# Designing an antibody Fv against a Rhabdobacter roseus DUF306 protein

The target is a DUF306 domain-containing protein from Rhabdobacter roseus.

Target sequence: MKSTKYLVLALLALLLGCRREQEVSPEALKPLVGRWQLVAYEQNQGGVRTWVEVPAAEALILQVRFDGVLLDGQGLAWCCAPPAIQLNGTLIDIIPRAEVPRNLICDLADCMGCATLDLDLDADTLLLTSCNGGQMRYARVR

Starting Fv, numbered sequentially along each chain: VH: EVQLVESGGGLVQPGGSLRLSCAASGFDFSDFAMSWVRQAPGKGLEWVANIRRDGKKKYYLDSLKGRFTISRDNAKNSLYLQMNSLRAEDTAVYYCARNPGNQLLRRPPWGQGTLVTVSS VL: DIQMTQSPSSLSASVGDRVTITCRASQGNESVYAWYQQKPGKAPKLLLYAASILFSGVPSRFSGSGSGTDFTLTISSLQPEDFATYYCQQMSKKSSTFGQGTKVEIK

Structure prediction before any mutation:
Amino acid sequence: MKSTKYLVLALLALLLGCRREQEVSPEALKPLVGRWQLVAYEQNQGGVRTWVEVPAAEALILQVRFDGVLLDGQGLAWCCAPPAIQLNGTLIDIIPRAEVPRNLICDLADCMGCATLDLDLDADTLLLTSCNGGQMRYARVR
Amino acid sequence: EVQLVESGGGLVQPGGSLRLSCAASGFDFSDFAMSWVRQAPGKGLEWVANIRRDGKKKYYLDSLKGRFTISRDNAKNSLYLQMNSLRAEDTAVYYCARNPGNQLLRRPPWGQGTLVTVSS
Amino acid sequence: DIQMTQSPSSLSASVGDRVTITCRASQGNESVYAWYQQKPGKAPKLLLYAASILFSGVPSRFSGSGSGTDFTLTISSLQPEDFATYYCQQMSKKSSTFGQGTKVEIK
């Protein structure tokens, strides 16, 4: 009698708890989710790195989807996106929870195969560092 | 400033050889795949070859395989095209071009070209 | 191999005219398309990439559209400096193909 009652309760809990994974961002990713406008990048000239500002008319958009997937401004896959990011020093695996639209421009890219990108997030400012050391600064789009 | 400067063109006899060079500056050369594109006088543009950023994979217009070799030296920020067994139809201005980058950031112009003339 | 066919091969138009150039790919898959302007004695200059995205600094009178096999470059109000030859380009990882070009002459 008691074991049958607990079995029924366990089955109901499984049905309620496994109903679906909604489009809800993991807590660690929530501050990163949204649209980001490129405002500056590092340029390497013969080993000398300098910052170059990007005028608003020439800005490129990085979108971060609810599941951490990186997309370009057209909503297509961000080229050379790694399977994981280092967000403020915390490693986060990027596991797509929806289709990642193919970006044919990425077929032209010659990716290094970086295991991670370093993302330093401070409120509405995002510093992206590639595994080769190149840096890009983004501002949140409102 | 992004610059691509081609050199090594000139007059050559049919069956001869030339080596074209392209000096790159103003960007991290080793981060980009590179191309050669040519244009015969009064004609349209024709893609010649691509090379990946590490130089390990190379792709050619089918009709040029075996005669032309693309290469790069990332330490010298230089792209090369070795042209052998040259024919009159290889007469063209040869342009060096940077392929689209990862984020398409500041896609560079082509170089100004170097003229190759294959004539007796 | 993908072949790119541009139409027309040449045209004459007046300042202020709307000009349309079309490009057709022989196969309709997995390529990046670009448009270039070339003036005599100069290297080609990128106008649009990914069919419709304006390159930085290109005037807004230039626009692109299309998908599959059919692509269009439009100049909404032709200017004297737009006298040039225009090329479409298909790009893939392993190869690229240009259209034969369209010469735009100002009347």
């Amino acid at each position: 009698m008691k074991s049958t009652k607990y079995l029924v309760l366990a089955l109901l809990a499984l049905l309620l708890g496994c109903r679906r994974e909604q489009e809800v961002s993991p807590e660690a990713l929530k501050p990163l989710v949204g649209r980001w406008q490129l405002v500056a990048y590092e340029q390497n000239q013969g080993g000398v790195r300098t910052w170059v500002e990007v005028p608003a008319a020439e800005a490129l958009i990085l979108q971060v989807r609810f599941d951490g997937v990186l997309l370009d401004g057209q909503g297509l896959a961000w080229c050379c996106a790694p399977p994981a990011i280092q967000l403020n020093g915390t490693l986060i695996d990027i596991i797509p929870r929806a289709e990642v639209p193919r970006n044919l421009i990425c077929d032209l890219a010659d990716c290094m195969g970086c295991a991670t990108l370093d993302l330093d997030l401070d409120a509405d400012t995002l510093l992206l560092t590639s595994c080769n050391g190149g840096q890009m600064r983004y501002a949140r789009v409102r | 400033e992004v610059q691509l400067v081609e050199s090594g063109g000139g007059l050559v006899q049919p069956g001869g050889s030339l080596r074209l060079s392209c000096a790159a500056s103003g960007f991290d050369f080793s981060d980009f795949a590179m191309s050669w594109v040519r244009q015969a006088p009064g004609k349209g543009l024709e893609w010649v070859a691509n090379i990946r950023r590490d130089g390990k994979k190379k792709y050619y217009l089918d009709s040029l395989k075996g005669r032309f070799t693309i290469s790069r030296d990332n330490a010298k920020n230089s792209l090369y095209l070795q042209m052998n067994s040259l024919r009159a139809e290889d007469t063209a201005v040869y342009y060096c071009a940077r392929n689209p980058g990862n984020q398409l950031l500041r896609r560079p112009p082509w170089g100004q070209g170097t003229l190759v003339t294959v004539s007796s | 191999d993908i072949q790119m066919t541009q139409s027309p091969s040449s045209l004459s138009a007046s300042v202020g005219d709307r000009v349309t150039i079309t490009c057709r790919a022989s196969q309709g898959n997995e390529s990046v398309y670009a448009w270039y302007q070339q003036k005599p004695g100069k290297a080609p200059k990128l106008l649009l990439y990914a069919a419709s995205i304006l390159f930085s600094g290109v005037p807004s009178r230039f626009s692109g559209s299309g998908s599959g096999t059919d692509f269009t470059l439009t100049i909404s109000s032709l200017q004297p400096e737009d006298f040039a030859t225009y090329y479409c380009q298909q790009m893939s990882k392993k190869s690229s193909t240009f259209g034969q070009g369209t010469k735009v002459e100002i009347k």

All structures and outcomes here are predictions, with no measurements of binding behind them.

## CDR-H3 and its VL neighbours

What does VH G101D do at a CDR-H3 glycine that has no lasting contact with the target?

The candidate scores above the starting design and is carried forward. VH Asp101 finds no steady partner either, but the Fv shifts. VH Asn102 now meets target Ala109 and VH Gln103 hydrogen-bonds to target Trp78, while VL Ile53 and Lys93 lose their packing. The benefit is probably indirect, through the loop's shape.

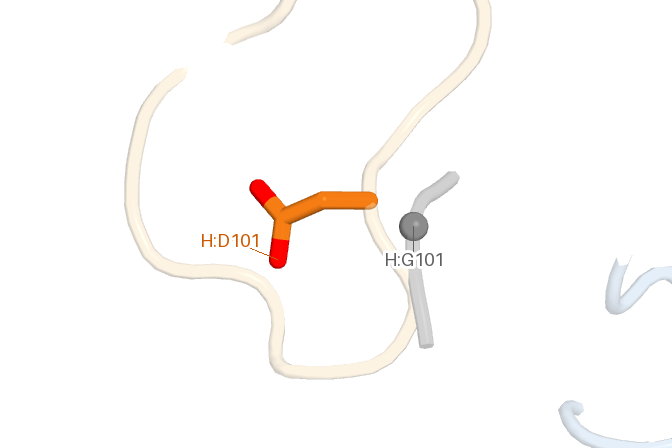
VH G101D has no target residue near enough to draw; close-ups show old side chains in gray, new ones in orange and target residues in blue. Each close-up shows one of several predicted models, with close polar atoms joined by dashes; the description keeps to bonds found in a majority of the models.

VH Arg106 hydrogen-bonds to target Gln43, and VL Tyr49 (framework) and Ala50 (CDR-L2) rest on target Ile105. How does VH R106V with VL Y49M/A50V fare?

It scores below the best design so far and is dropped. Both new VL residues still cover target Ile105, but VH Val106 only grazes target Glu58. The Fv shifts, and VH Arg53 loses a hydrogen bond to the backbone of target Asp110. Losing these polar contacts may explain the decline.

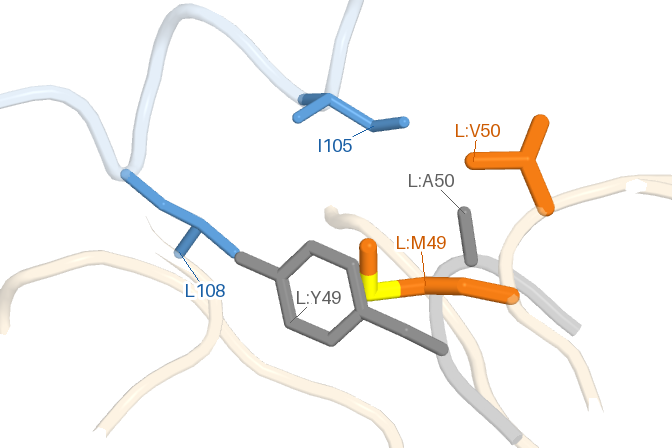
VL Y49M/A50V is shown with target Ile105 and Leu108.

What about VH L105I/R106Y, where the leucine lies against target Tyr41 and Met136 and the arginine bonds to target Gln43?

The pair scores below the best design so far. VH Ile105 settles against target Leu38, Val54 and Leu60, VH Tyr106 holds nothing steadily, and VH Gln103 loses its bond to target Trp78. The new hydrophobic contacts apparently do not repay the lost hydrogen bonds.

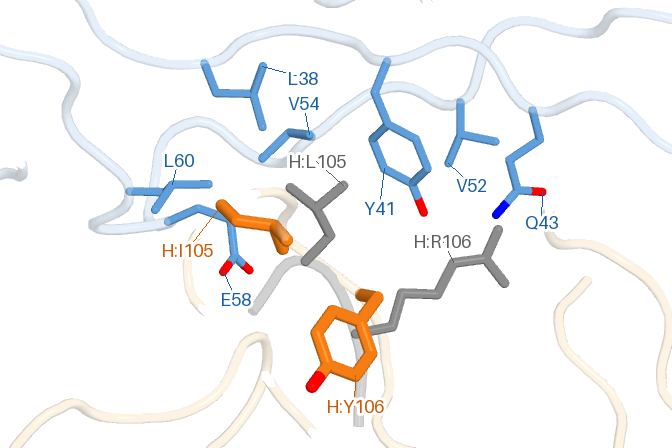
VH L105I/R106Y appears with target residues including Tyr41, Gln43 and Leu60.

VH Asn102 touches target Cys80 and Ala109, while VL Tyr49 touches target Ile105. What follows from VH N102Y with VL Y49Q?

This candidate scores above the best design so far, and both substitutions stay. VH Tyr102 spreads over target Ile105, Leu108 and Ala109, while VL Gln49 just brushes Leu108. The new ring plausibly suits this nonpolar patch, though its effect cannot be separated from the VL change.

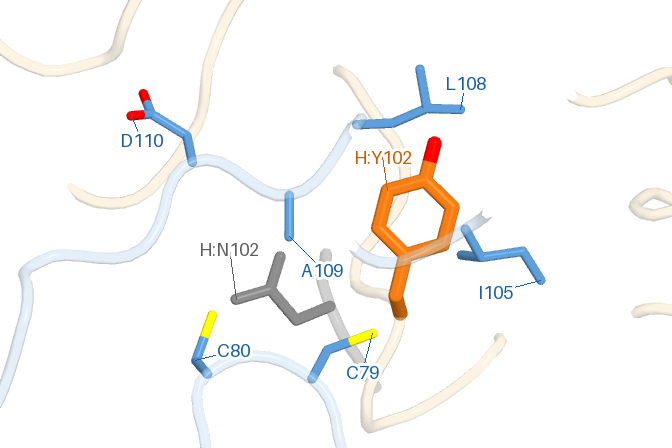
VH N102Y is drawn with target Cys80, Ile105, Leu108, Ala109 and their neighbours.

## The VH loops and the target surface from Tyr41 to Asp110

In CDR-H1, VH Asp28 contacts target Asn44. VH Leu104 now sits on target Tyr41 and Met136, and VH Arg106 lies along that tyrosine and forms a salt bridge with target Glu58. What does VH D28M/L104Y/R106K bring?

The result is far below the best design so far. The Fv moves, VH Tyr104 trades target Met136 for Leu38, and VH Met28 and Lys106 make only glancing contact. The lost salt bridge and the bulkier ring are both possible causes.

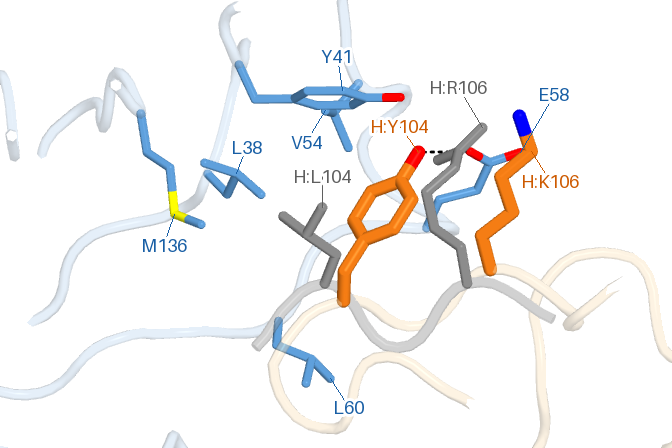
VH L104Y/R106K is shown near target Leu38, Tyr41, Glu58 and Met136.

VH Phe27 skims target Asn44, and VH Arg53 in CDR-H2 holds target Asp110 by a salt bridge and hydrogen bonds while touching Met112. What if VH F27W/R53V/L104F replaces both, along with the leucine on target Tyr41 and Met136?

The candidate scores below the best design so far. VH Phe104 keeps both partners and adds target Leu38, VH Trp27 skims target Gln45, and VH Val53 has no stable contact. Releasing target Asp110 is a likely cost, although the other substitutions may contribute.

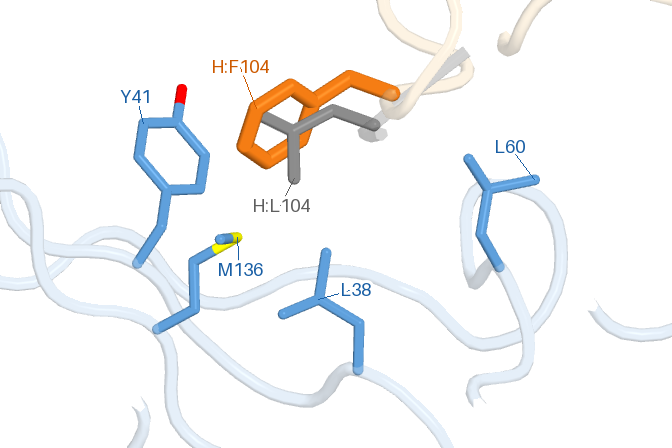
VH L104F appears among target Leu38, Tyr41, Leu60 and Met136.

VH Arg52 leans on target Asp110. In CDR-L3, VL Met91 contacts target Leu108, which VL Ser92 only just reaches. How does VH R52H with VL M91E/S92T compare?

It scores above the best design so far, and all three substitutions are kept. Each new residue has much the same contact as its predecessor. Elsewhere, VH Tyr102 gains target Cys79 and VL Val32 loses target Ile105. These small changes do not clearly explain the gain.

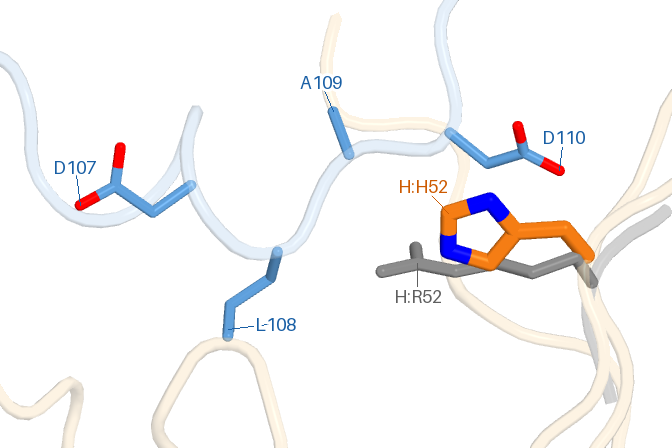
VH R52H is shown beside target Asp107, Leu108, Ala109 and Asp110.

VH His52 and Arg53 both engage target Asp110, and VL Ser31 in CDR-L1 grazes target Leu104. What happens with VH H52E/R53E and VL S31V?

This lands far below the best design so far. VH Glu52 and VL Val31 make no lasting contact, and VH Glu53 puts a negative charge next to target Asp110. Repulsion in place of a salt bridge is the likeliest reason.

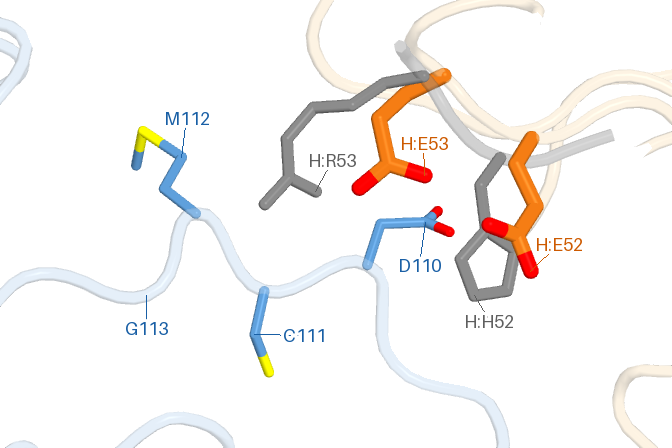
VH H52E/R53E is drawn with target Asp110, Cys111, Met112 and Gly113.

## The VL side of the interface and CDR-H3

Does VL Q49P matter, at a framework position now resting on target Ile105?

The candidate scores about level with the best design so far, so the glutamine stays. Proline touches the same isoleucine, which suggests that this contact does not need the glutamine's amide.

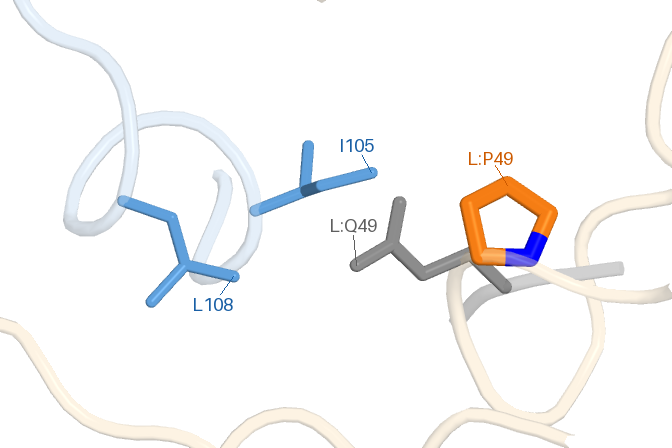
VL Q49P appears beside target Ile105 and Leu108.

What about VL S56T in CDR-L2, where the serine scarcely reaches target Glu58?

There is essentially no change, and the serine is retained. Threonine only brushes target Glu58 and Leu60, probably too lightly for its extra methyl group to count.

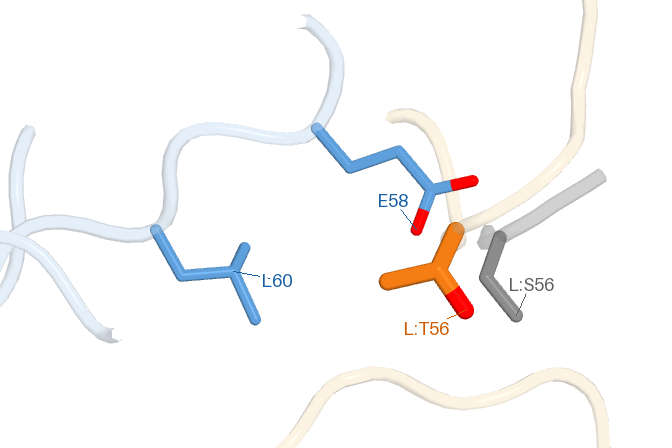
VL S56T is shown with target Glu58 and Leu60.

With VH Leu104 on target Tyr41 and Met136, and VL Ser56 near target Glu58, how does VH L104Y with VL S56D do?

Together they score below the best design so far. VH Tyr104 keeps target Tyr41 but loses Met136, and VL Asp56 presses a like charge against target Glu58. Either could be responsible.

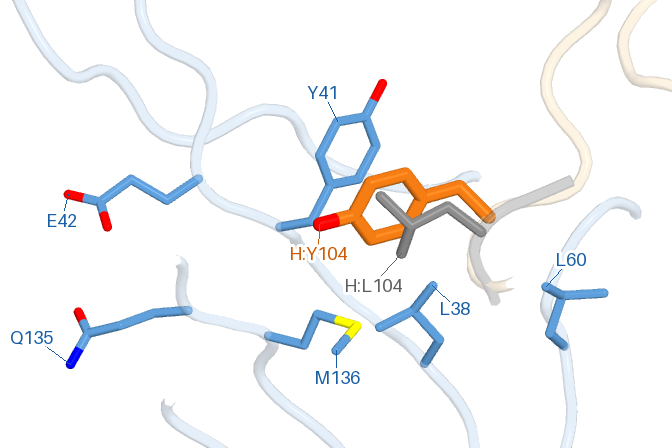
VH L104Y is drawn with target residues including Tyr41 and Met136.

What does VH L104F do alone, replacing that same leucine against target Tyr41 and Met136?

It scores far below the best design so far. The ring keeps target Met136 but leaves Tyr41 for Trp78 and Leu128. Since every candidate with a ring here falls behind, even those retaining the Tyr41 contact, the site seems to fit leucine's smaller, branched shape better.

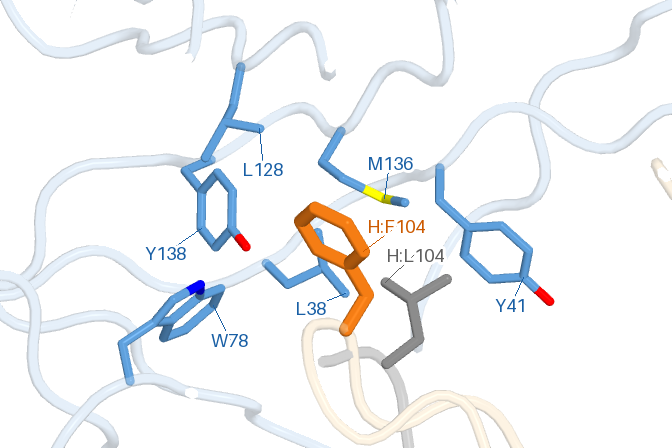
VH L104F appears near target Tyr41, Trp78, Leu128 and Met136.

VL Glu30 in CDR-L1 forms a salt bridge with target Arg102. What is the effect of VL E30Q?

The candidate roughly ties with the best design so far and is not adopted. VL Gln30 merely skims target Arg102 and Leu104. The salt bridge apparently adds little, perhaps because water competes for both charges.

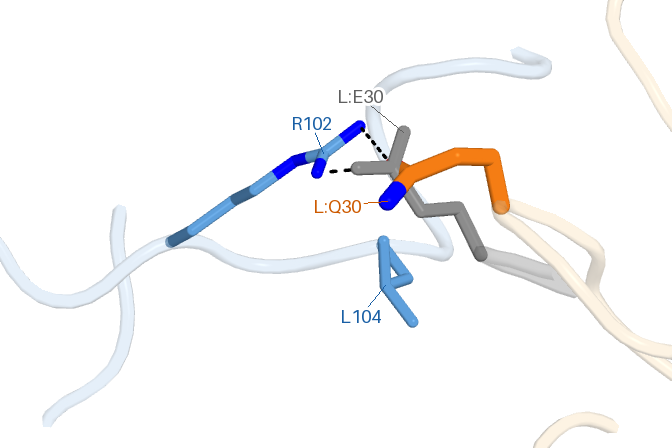
VL E30Q is shown with target Arg102 and Leu104.

VH Asn99 and Pro100 in CDR-H3 have no steady partners, while VL Lys93 in CDR-L3 lies against target Asp107. Where does VH N99D/P100L with VL K93F lead?

It scores above the best design so far and replaces it. VH Leu100 reaches target Ile105, whereas VH Asp99 and VL Phe93 make only faint contact around target Leu108. Added hydrophobic cover on this helix may help, but no substitution is tested alone.

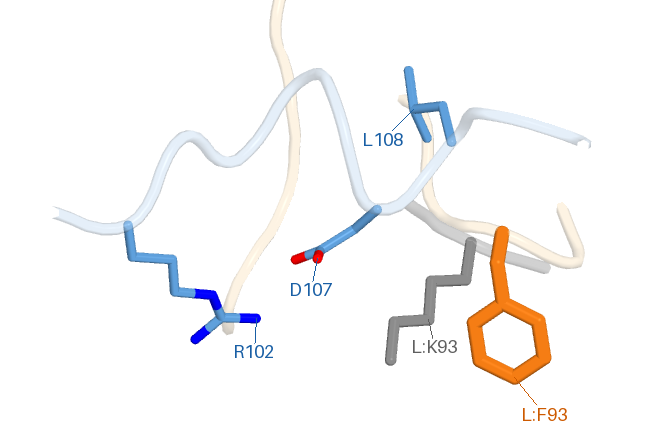
VL K93F is drawn with target Arg102, Asp107 and Leu108.

VH Gln103 rests on target Trp78 and Met136 and hydrogen-bonds to the Cys79 backbone. In CDR-L2, VL Ala51 has no stable contact and VL Ser52 grazes target Gln74. What comes of VH Q103Y with VL A51T/S52D?

The candidate scores below the best design so far. VH Tyr103 adds packing against target Cys80 and Ser130 but gives up the backbone bond, and neither VL residue makes lasting contact. That bond may be worth more than the added bulk, though the VL changes could also matter.

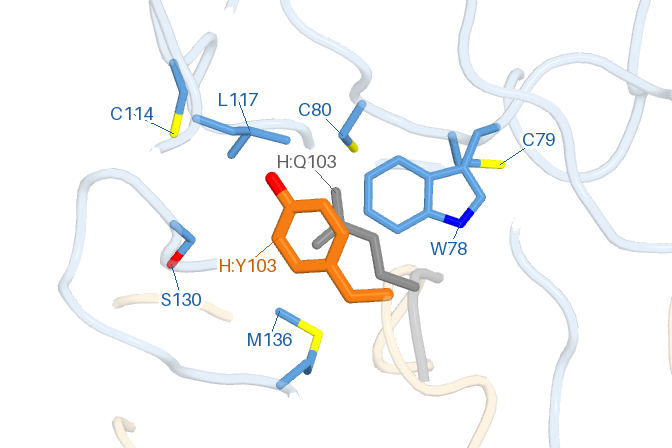
VH Q103Y appears near target Trp78, Cys79, Cys80, Ser130 and Met136.

## The interface as a whole

The best design overall carries VH R52H/N99D/P100L/G101D/N102Y and VL Y49Q/M91E/S92T/K93F. It scores far above the start, and its interface is predicted with confidence.

Final Fv: VH: EVQLVESGGGLVQPGGSLRLSCAASGFDFSDFAMSWVRQAPGKGLEWVANIHRDGKKKYYLDSLKGRFTISRDNAKNSLYLQMNSLRAEDTAVYYCARDLDYQLLRRPPWGQGTLVTVSS VL: DIQMTQSPSSLSASVGDRVTITCRASQGNESVYAWYQQKPGKAPKLLLQAASILFSGVPSRFSGSGSGTDFTLTISSLQPEDFATYYCQQETFKSSTFGQGTKVEIK

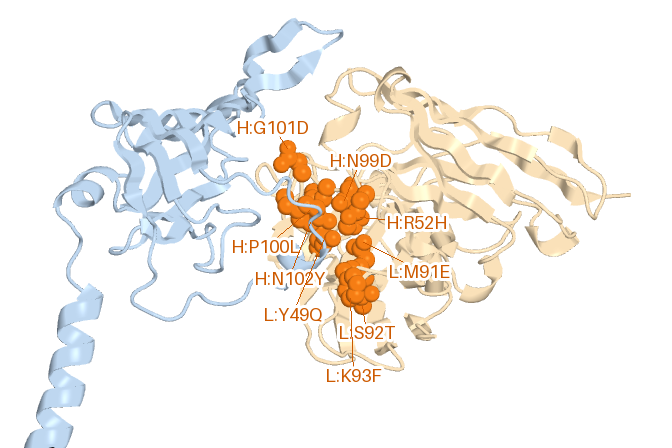
The final complex shows the target in pale blue and the Fv in pale orange, with side chains that differ from the start as orange spheres.

What does this target want from a binder?

The predictions favor hydrophobic cover over target Ile105 and Leu108, supplied by VH Leu100, VH Tyr102 and VL Val32. They also favor a leucine at VH 104 against target Tyr41 and Met136, the preference most directly tested.

The favored polar contacts are inferred from combined substitutions. They are an arginine at VH 53 for target Asp110, a glutamine at VH 103 for the target Cys79 backbone, and an arginine at VH 106 near target Glu58. VL positions 30, 49 and 56 tolerate some change.

The predictions argue against aromatic rings at VH 104, against acidic residues at VH 53 or VL 56 facing the target's own acids, and against trading hydrogen bonds for extra bulk.